The target is a Panacea domain-containing protein from Peptostreptococcus.

Target sequence: MTYDALTISRYVIDFSDKKNFNISNLKLQKLLYFIQCHFLMQKNDICFKDDIEAWNLGPVIPSVYREYKKFGAGNIPSSYVHEKIKDDYIEFSDKELISDVVVRLSEYSAMDLVDVTHNQSPWKNTYERNCNRIIQVESIKEYFCQ

Starting binder sequence: MPITPEEALEALRNLSPEDFARLMRALEEGGQPASFKPDPEEARLKTQINAAMEESPEVYAEYKRLRKEAKEREAQ

In silico complex, binder last:
């Protein structure tokens, strides 16, 4: 099933809070990118339909960036998503895939993940200063799915 | 209050090693407990530096250089 990125973002924030992981807007963007990569690797299908753009600090989902920019560089409070999450639906098997990524990447800082993306072809071959070009699904598949 | 890329570079270059380590800790949130909260001055600087890094490859490059130096000191 394919979702809105905001639906996935609310799940990630709530799950991170339950695991006592901090989550900033910057970290959230990197997690969502790697969740999309994981879905492509595991299911040969995207997790969310929203565009992923190549920004200076790595891949960004602009719709999600705009939603959470009000928190600056700070932790996103789980209370912010609690009312909206009640109307969300994510299949249990998809929650497992998302949670695996969040847990596995929890030990890395947002800046570690930025650095990782800077050294991988999907961002590296898409990025152009001030252009905010879309990272193509095909480019992600080329790098991650062999 | 946003700062310019030039102000961000100056701020980064003028931090003591101790102050940079605190800024780095505040920016490096992976795995930190949700209860971890920097003091208000650190939070403001974190937000200003993060926004400047989003805007300027030069600010991000300087942060990476300083971060590498800080991590090398910790490894000794």
């Amino acid at each position: 099933m394919t979702y809105d990125a905001l639906t996935i973002s609310r799940y990630v924030i709530d799950f991170s809070d339950k695991k006592n992981f901090n989550i900033s807007n910057l970290k959230l963007q990197k997690l969502l990118y790697f969740i999309q990569c994981h879905f492509l690797m595991q299911k040969n299908d995207i997790c969310f339909k929203d565009d992923i753009e190549a920004w200076n600090l790595g891949p960004v989902i602009p719709s999600v960036y705009r939603e959470y920019k009000k928190f600056g560089a700070g932790n996103i409070p789980s209370s912010y998503v609690h009312e909206k999450i009640k109307d969300d639906y994510i299949e249990f098997s998809d929650k497992e895939l998302i949670s695996d990524v969040v847990v596995r990447l929890s030990e890395y800082s947002a800046m570690d993940l930025v650095d990782v993306t800077h050294n991988q072809s999907p961002w590296k071959n898409t990025y152009e200063r001030n252009c905010n070009r879309i990272i193509q699904v095909e480019s992600i598949k080329e790098y991650f799915c062999q | 209050m946003p700062i310019t890329p030039e102000e961000a570079l100056e701020a980064l270059r003028n931090l003591s090693p101790e102050d940079f380590a605190r800024l780095m800790r505040a920016l490096e949130e992976g795995g930190q407990p949700a209860s971890f909260k920097p003091d208000p001055e650190e939070a403001r600087l974190k937000t200003q530096i993060n926004a400047a890094m989003e805007e300027s490859p030069e600010v991000y490059a300087e942060y990476k250089r300083l971060r590498k130096e800080a991590k090398e000191r910790e490894a000794q």

All structures and binding outcomes here are computed predictions, and none has been checked by experiment.

## Mutant 1: N50E

N50E, in the binder's third helix, is computed to be favorable. Asparagine rests against target A73 alone, whereas glutamate also reaches target L26, so its extra length may be what helps. Binder T47 gains contact with target G72, although a hydrogen bond and a salt bridge disappear elsewhere. This mutant becomes the incumbent.

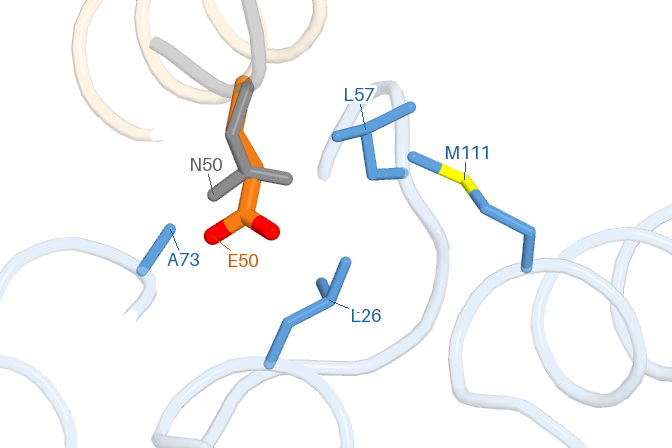
N50E near target L26, L57, A73 and M111, with the old side chain gray, the new one orange and target residues blue. Only one of the repeated predictions is pictured each time, with dashes for its possible hydrogen bonds; the text goes by what most predictions agree on, which may be fewer bonds.

## Mutant 2: E54K and S56G

Pairing E54K in helix 3 with S56G in the following loop greatly reduces predicted binding. Glutamate lies against target W55 and L57 and hydrogen-bonds to the backbone of target N56 and L57. Lysine keeps only the L57 packing. Binder position 56 makes little contact either way, so suspicion falls on the lysine, though this pair cannot prove it.

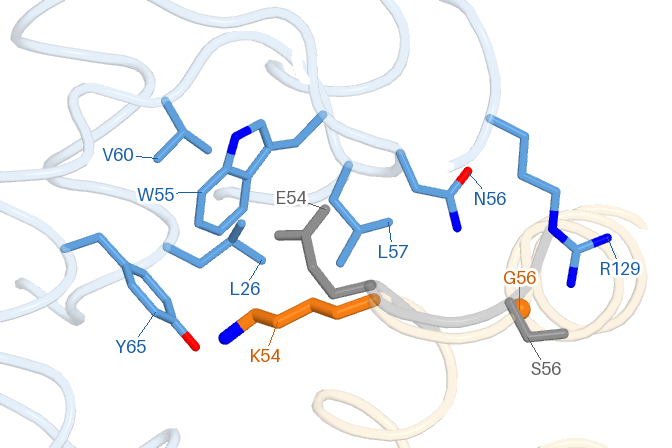
E54K and S56G beside target W55, N56, L57 and R129.

## Mutant 3: E54L

E54L is computed to be unfavorable. Leucine touches target L57 and Y65 but gives up W55 and both backbone hydrogen bonds. A hydrocarbon side chain cannot accept such bonds, and the new packing apparently fails to compensate.

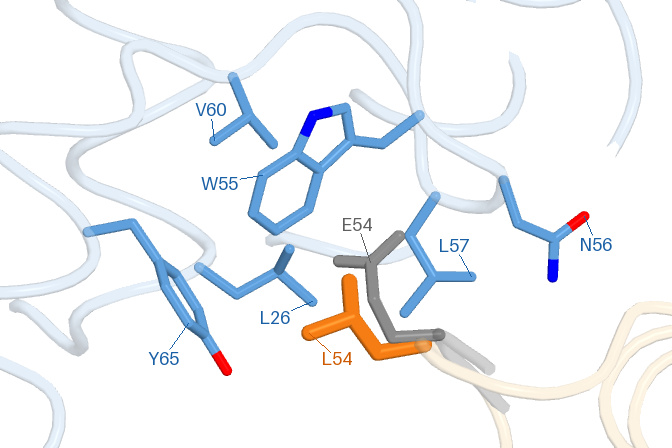
E54L among target W55, N56, L57 and Y65.

## Mutant 4: E50L and Y60I

With E50L in helix 3 and Y60I in helix 4, predicted binding is essentially unchanged. Leucine keeps target A73 but loses L26. Tyrosine contacts target L57, V114 and H118 and hydrogen-bonds to D115, while isoleucine reaches only N56 and L57.

New hydrogen bonds from the binder's 29–34 loop to target N22 may offset these losses, but the two mutations cannot be judged separately. The incumbent stays.

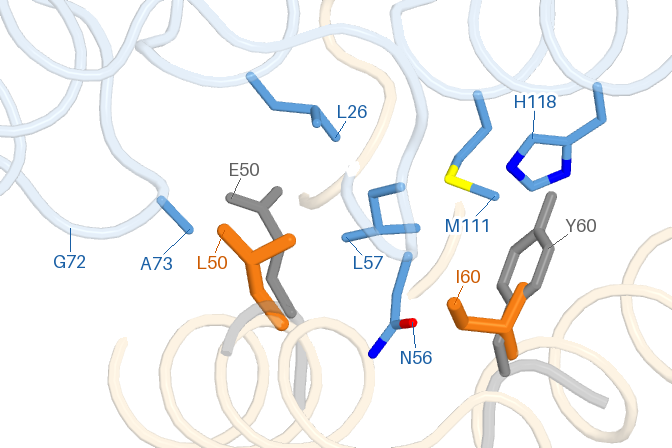
E50L and Y60I with target L26, N56, L57, A73 and H118.

## Mutant 5: M53S

Predicted binding is reduced by M53S, in helix 3. Serine preserves the backbone hydrogen bond to target N56 and the contact with L57, but falls short of target M111. Methionine's long nonpolar chain probably suits the space between those two hydrophobic residues better.

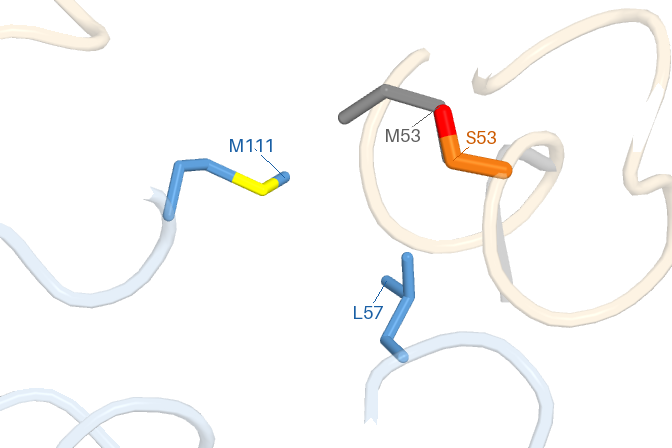
M53S next to target L57 and M111.

## Mutant 6: E54I

E54I also reduces predicted binding. Isoleucine retains packing with target W55 and L57 and adds Y65, yet forms neither backbone hydrogen bond. Since the packing survives, the missing polar contacts are the likelier cause.

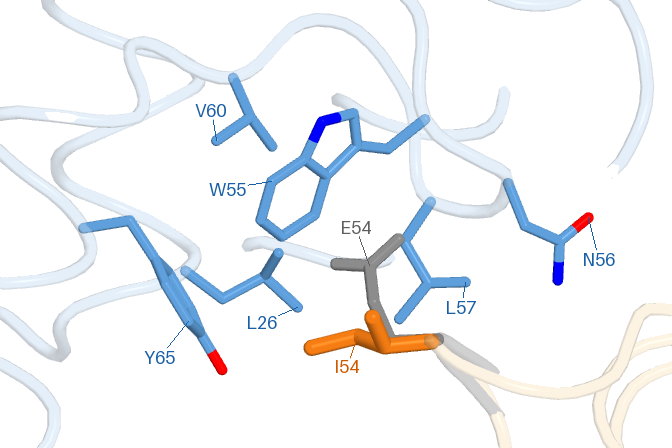
E54I with target W55, N56, L57 and Y65.

## Mutant 7: A34L

The loop mutation A34L is computed to be neutral. Alanine only grazes target N20 and N22, and leucine settles against N22. Extra hydrocarbon against a polar residue seems to offer little, and it is not carried forward.

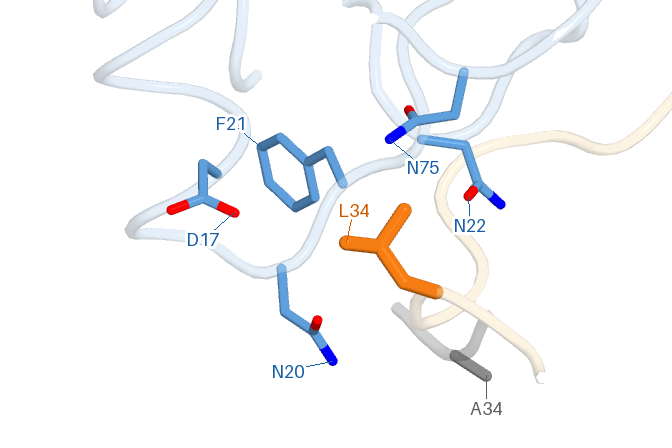
A34L near target N20, F21 and N22.

## Mutant 8: E50D

Shortening the acid with E50D is computed to be unfavorable. Aspartate keeps the charge and the contact with target A73 but, like the original asparagine, misses target L26. Charge alone therefore seems not to explain glutamate's advantage.

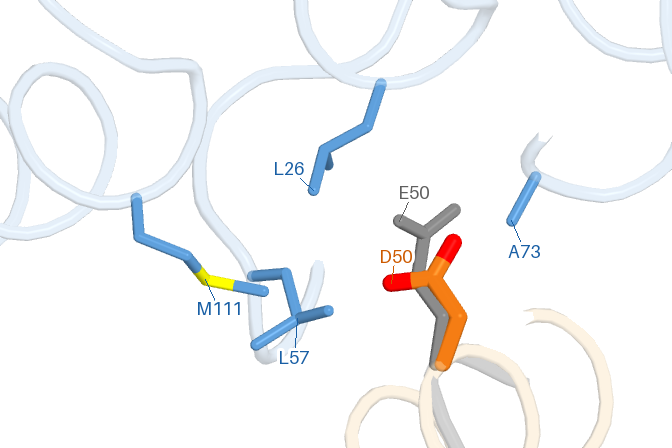
E50D with target L26 and A73.

## Mutant 9: T47Q

T47Q, in helix 3, leaves predicted binding about the same. Threonine sits against target G72 and hydrogen-bonds to the backbone of A73, while glutamine hardly meets either. Either these contacts matter little or new loop hydrogen bonds to target N22 replace them. The incumbent keeps threonine.

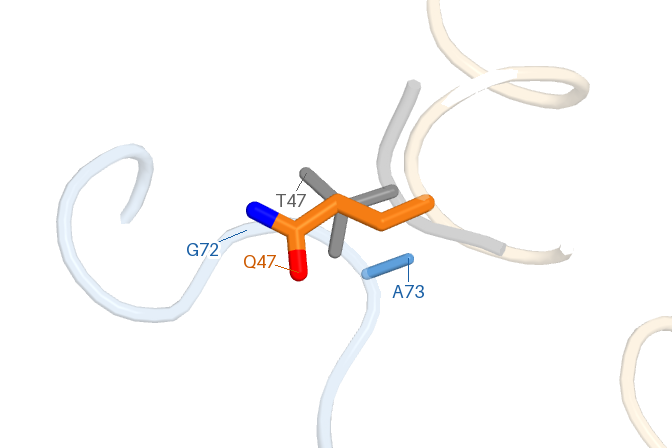
T47Q beside target G72 and A73.

## Mutant 10: E29K and M53F

Together, the loop mutation E29K and the helix mutation M53F are computed to be strongly unfavorable. Position 29 trades its contact with target N22 for a glancing one with S109. Phenylalanine keeps methionine's partners, but binder E50 loses target L26 and A73, and binder K46 loses its hydrogen bond to A73. The rigid ring may displace helix 3, although the charge reversal could also be responsible.

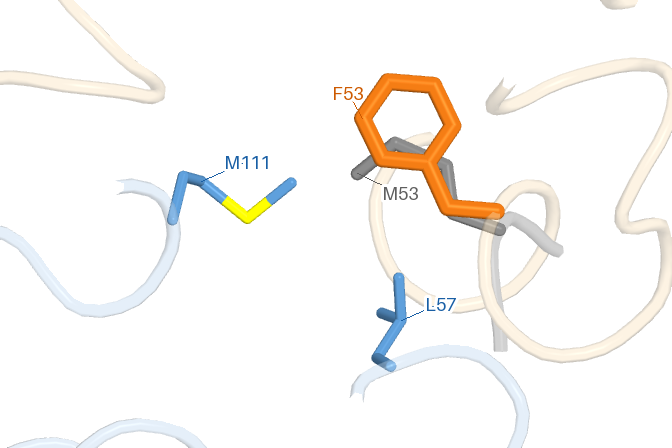
M53F, one of the two mutations, with target L57 and M111.

## Mutant 11: E54D

Even the conservative E54D reduces predicted binding. Aspartate still touches target L57 and hydrogen-bonds to its backbone, but loses W55 and the bond to N56. The site appears to need glutamate's length as well as its acidic group.

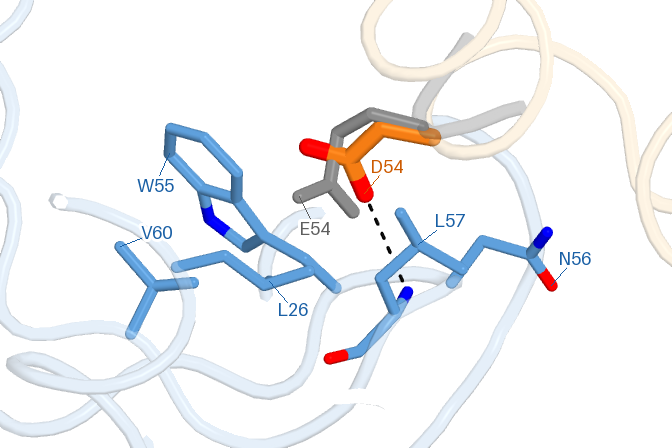
E54D near target W55, N56 and L57.

## Mutant 12: E54K

On its own, E54K sharply reduces predicted binding, so mutant 2's drop does not require S56G. Lysine lies against target W55 and L57 without either backbone hydrogen bond, and binder T47 loses its hold on target G72 and A73. A positive amine is probably a poor match for backbone that suits a carboxylate.

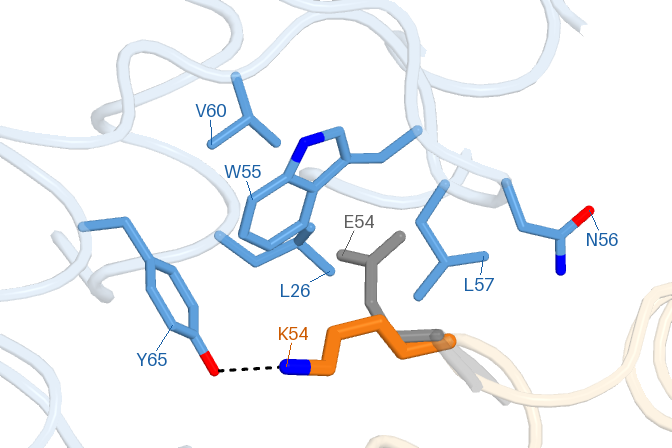
E54K alone, with target W55, N56 and L57.

## Mutant 13: Q32A

Predicted binding is effectively unchanged by the loop mutation Q32A. Glutamine only brushes target N20 and N22, while alanine hydrogen-bonds to N22 through its backbone. The side chain seems to contribute little in this incumbent, which is retained.

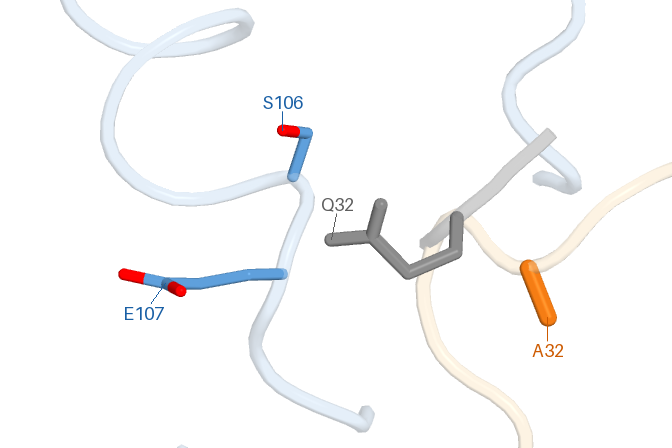
Q32A with target S106 and E107.

## Mutant 14: E29F and G30N

Predicted binding is improved by the adjacent loop mutations E29F and G30N. Phenylalanine keeps glutamate's contact with target N22 and adds a hydrogen bond through its own backbone. Where glycine made only faint contact, asparagine hydrogen-bonds to target K27 and the backbone of S106, E107 and Y108, and rests against S109. An amide both donates and accepts hydrogen bonds, which plausibly suits this polar site.

Binder G31 also gains a backbone-to-backbone bond with target N22, while binder Q32 and P33 gain contact with N20 and N22, respectively. Neither mutation can take sole credit, and both enter the new incumbent.

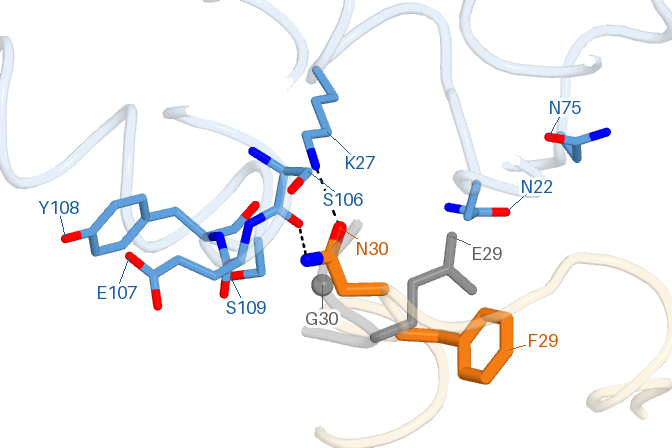
E29F and G30N with target N22, K27 and S106 through S109.

## Mutant 15: F29Y

Adding a hydroxyl with F29Y is computed to be unfavorable. Tyrosine loses phenylalanine's backbone hydrogen bond and nearly all contact with target N22. Binder Q32 also loses target N20, and binder P33 loses F21 and N22, suggesting that this small addition unsettles the loop.

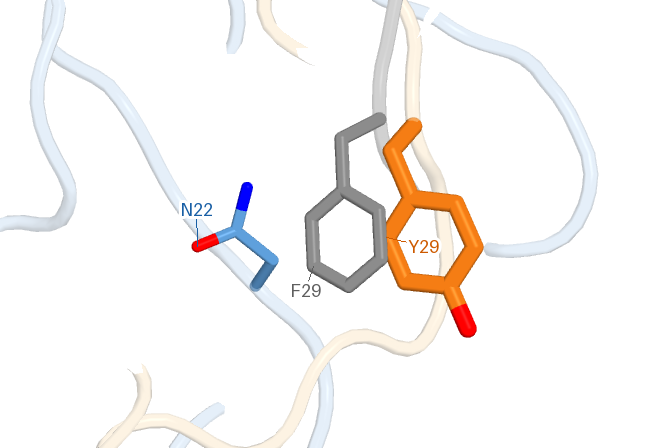
F29Y beside target N22.

## Mutant 16: G31L and Y60L

Combining G31L in the loop with Y60L in helix 4 reduces predicted binding. Position 31 loses its backbone bond to target N22, and binder N30 loses its bonds to target K27 and Y108. Position 60 keeps target L57 but gives up M111, V114, H118 and the D115 hydrogen bond. Either mutation could contribute, though mutant 4 tolerated losing the tyrosine in another setting.

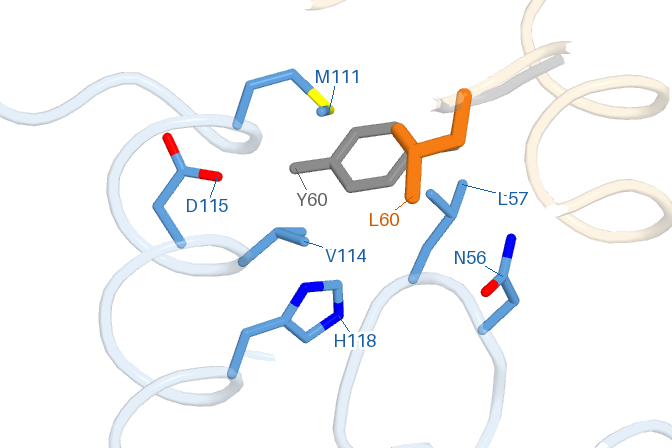
Y60L, one of the two mutations, with target L57, M111, V114, D115 and H118.

## Mutant 17: G31L and P33A

G31L with P33A, both in the loop, is computed to be strongly unfavorable. In the incumbent, glycine bonds to the backbone of target N22, and proline nestles among target N20, F21, N22 and N75. The mutant yields no reliable bound arrangement, so its contacts cannot explain the result. Glycine's freedom and proline's rigidity may both help shape the loop.

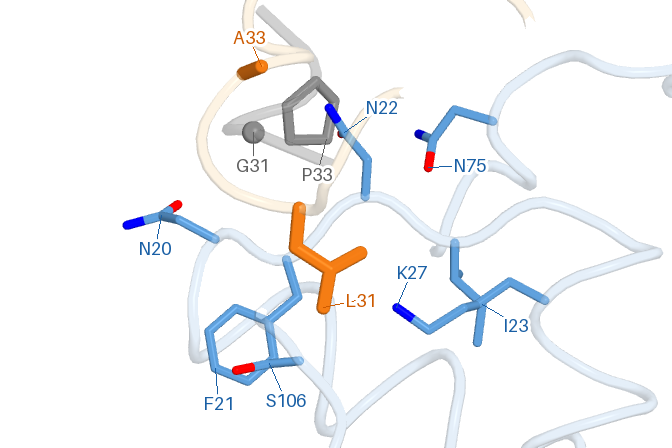
G31L and P33A near target N20, F21, N22 and N75.

## Mutant 18: Q32L

Predicted binding is greatly reduced by Q32L. Glutamine rests against target N20, whereas leucine only skims N20 and N22. Binder F29 loses its bond to target N22, and binder N30 its bonds to K27 and Y108. Alanine was tolerated here before the loop changed, so leucine's branched bulk may disrupt the newer arrangement.

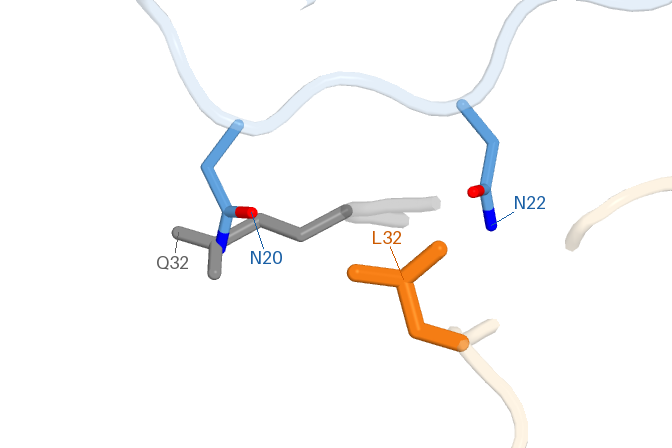
Q32L with target N20 and N22, the old binder overlaid on the new pose.

## What this target wants

The best design is mutant 14, carrying E29F, G30N and N50E. Its modelled interface is confident, and predicted binding is greatly improved over the start.

Final binder sequence: MPITPEEALEALRNLSPEDFARLMRALEFNGQPASFKPDPEEARLKTQIEAAMEESPEVYAEYKRLRKEAKEREAQ

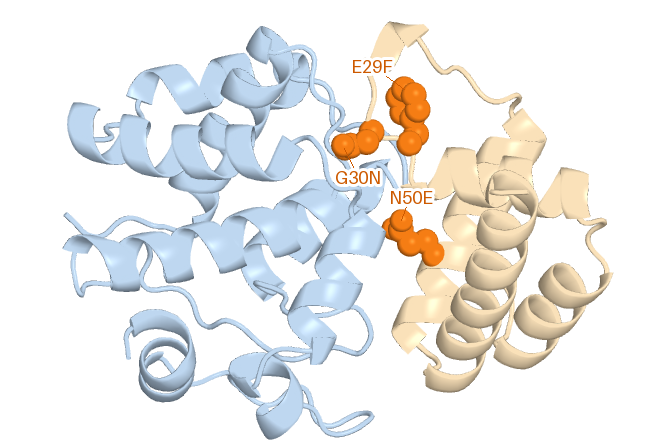
The final complex, with the target pale blue, the binder pale orange and side chains that differ from the start as orange spheres.

In binder helix 3, the predictions favor glutamate at 54 for the backbone of target N56 and L57, glutamate at 50 to span target L26 and A73, and flexible, nonpolar methionine at 53 against target L57 and M111. They disfavor shorter acids at 50 or 54, serine at 53, and hydrophobic residues or especially lysine at 54.

In the binder loop, they favor phenylalanine at 29 against target N22, together with asparagine at 30 for target K27 and the S106–Y108 backbone. They also support keeping G31, Q32 and P33, although G31 and P33 were changed only in double mutants. Tyrosine at 29 and leucine at 32 are predicted liabilities.

In helix 4, binder Y60 covers a broad patch, and binder E58 and R67 pair with target R129 and D115, but no mutant isolates their value. Positions 34 and 47 each tolerated the one substitution tried. Overall, the predictions favor polar side chains sized to reach the target's backbone, with little reward for simply adding hydrophobic bulk.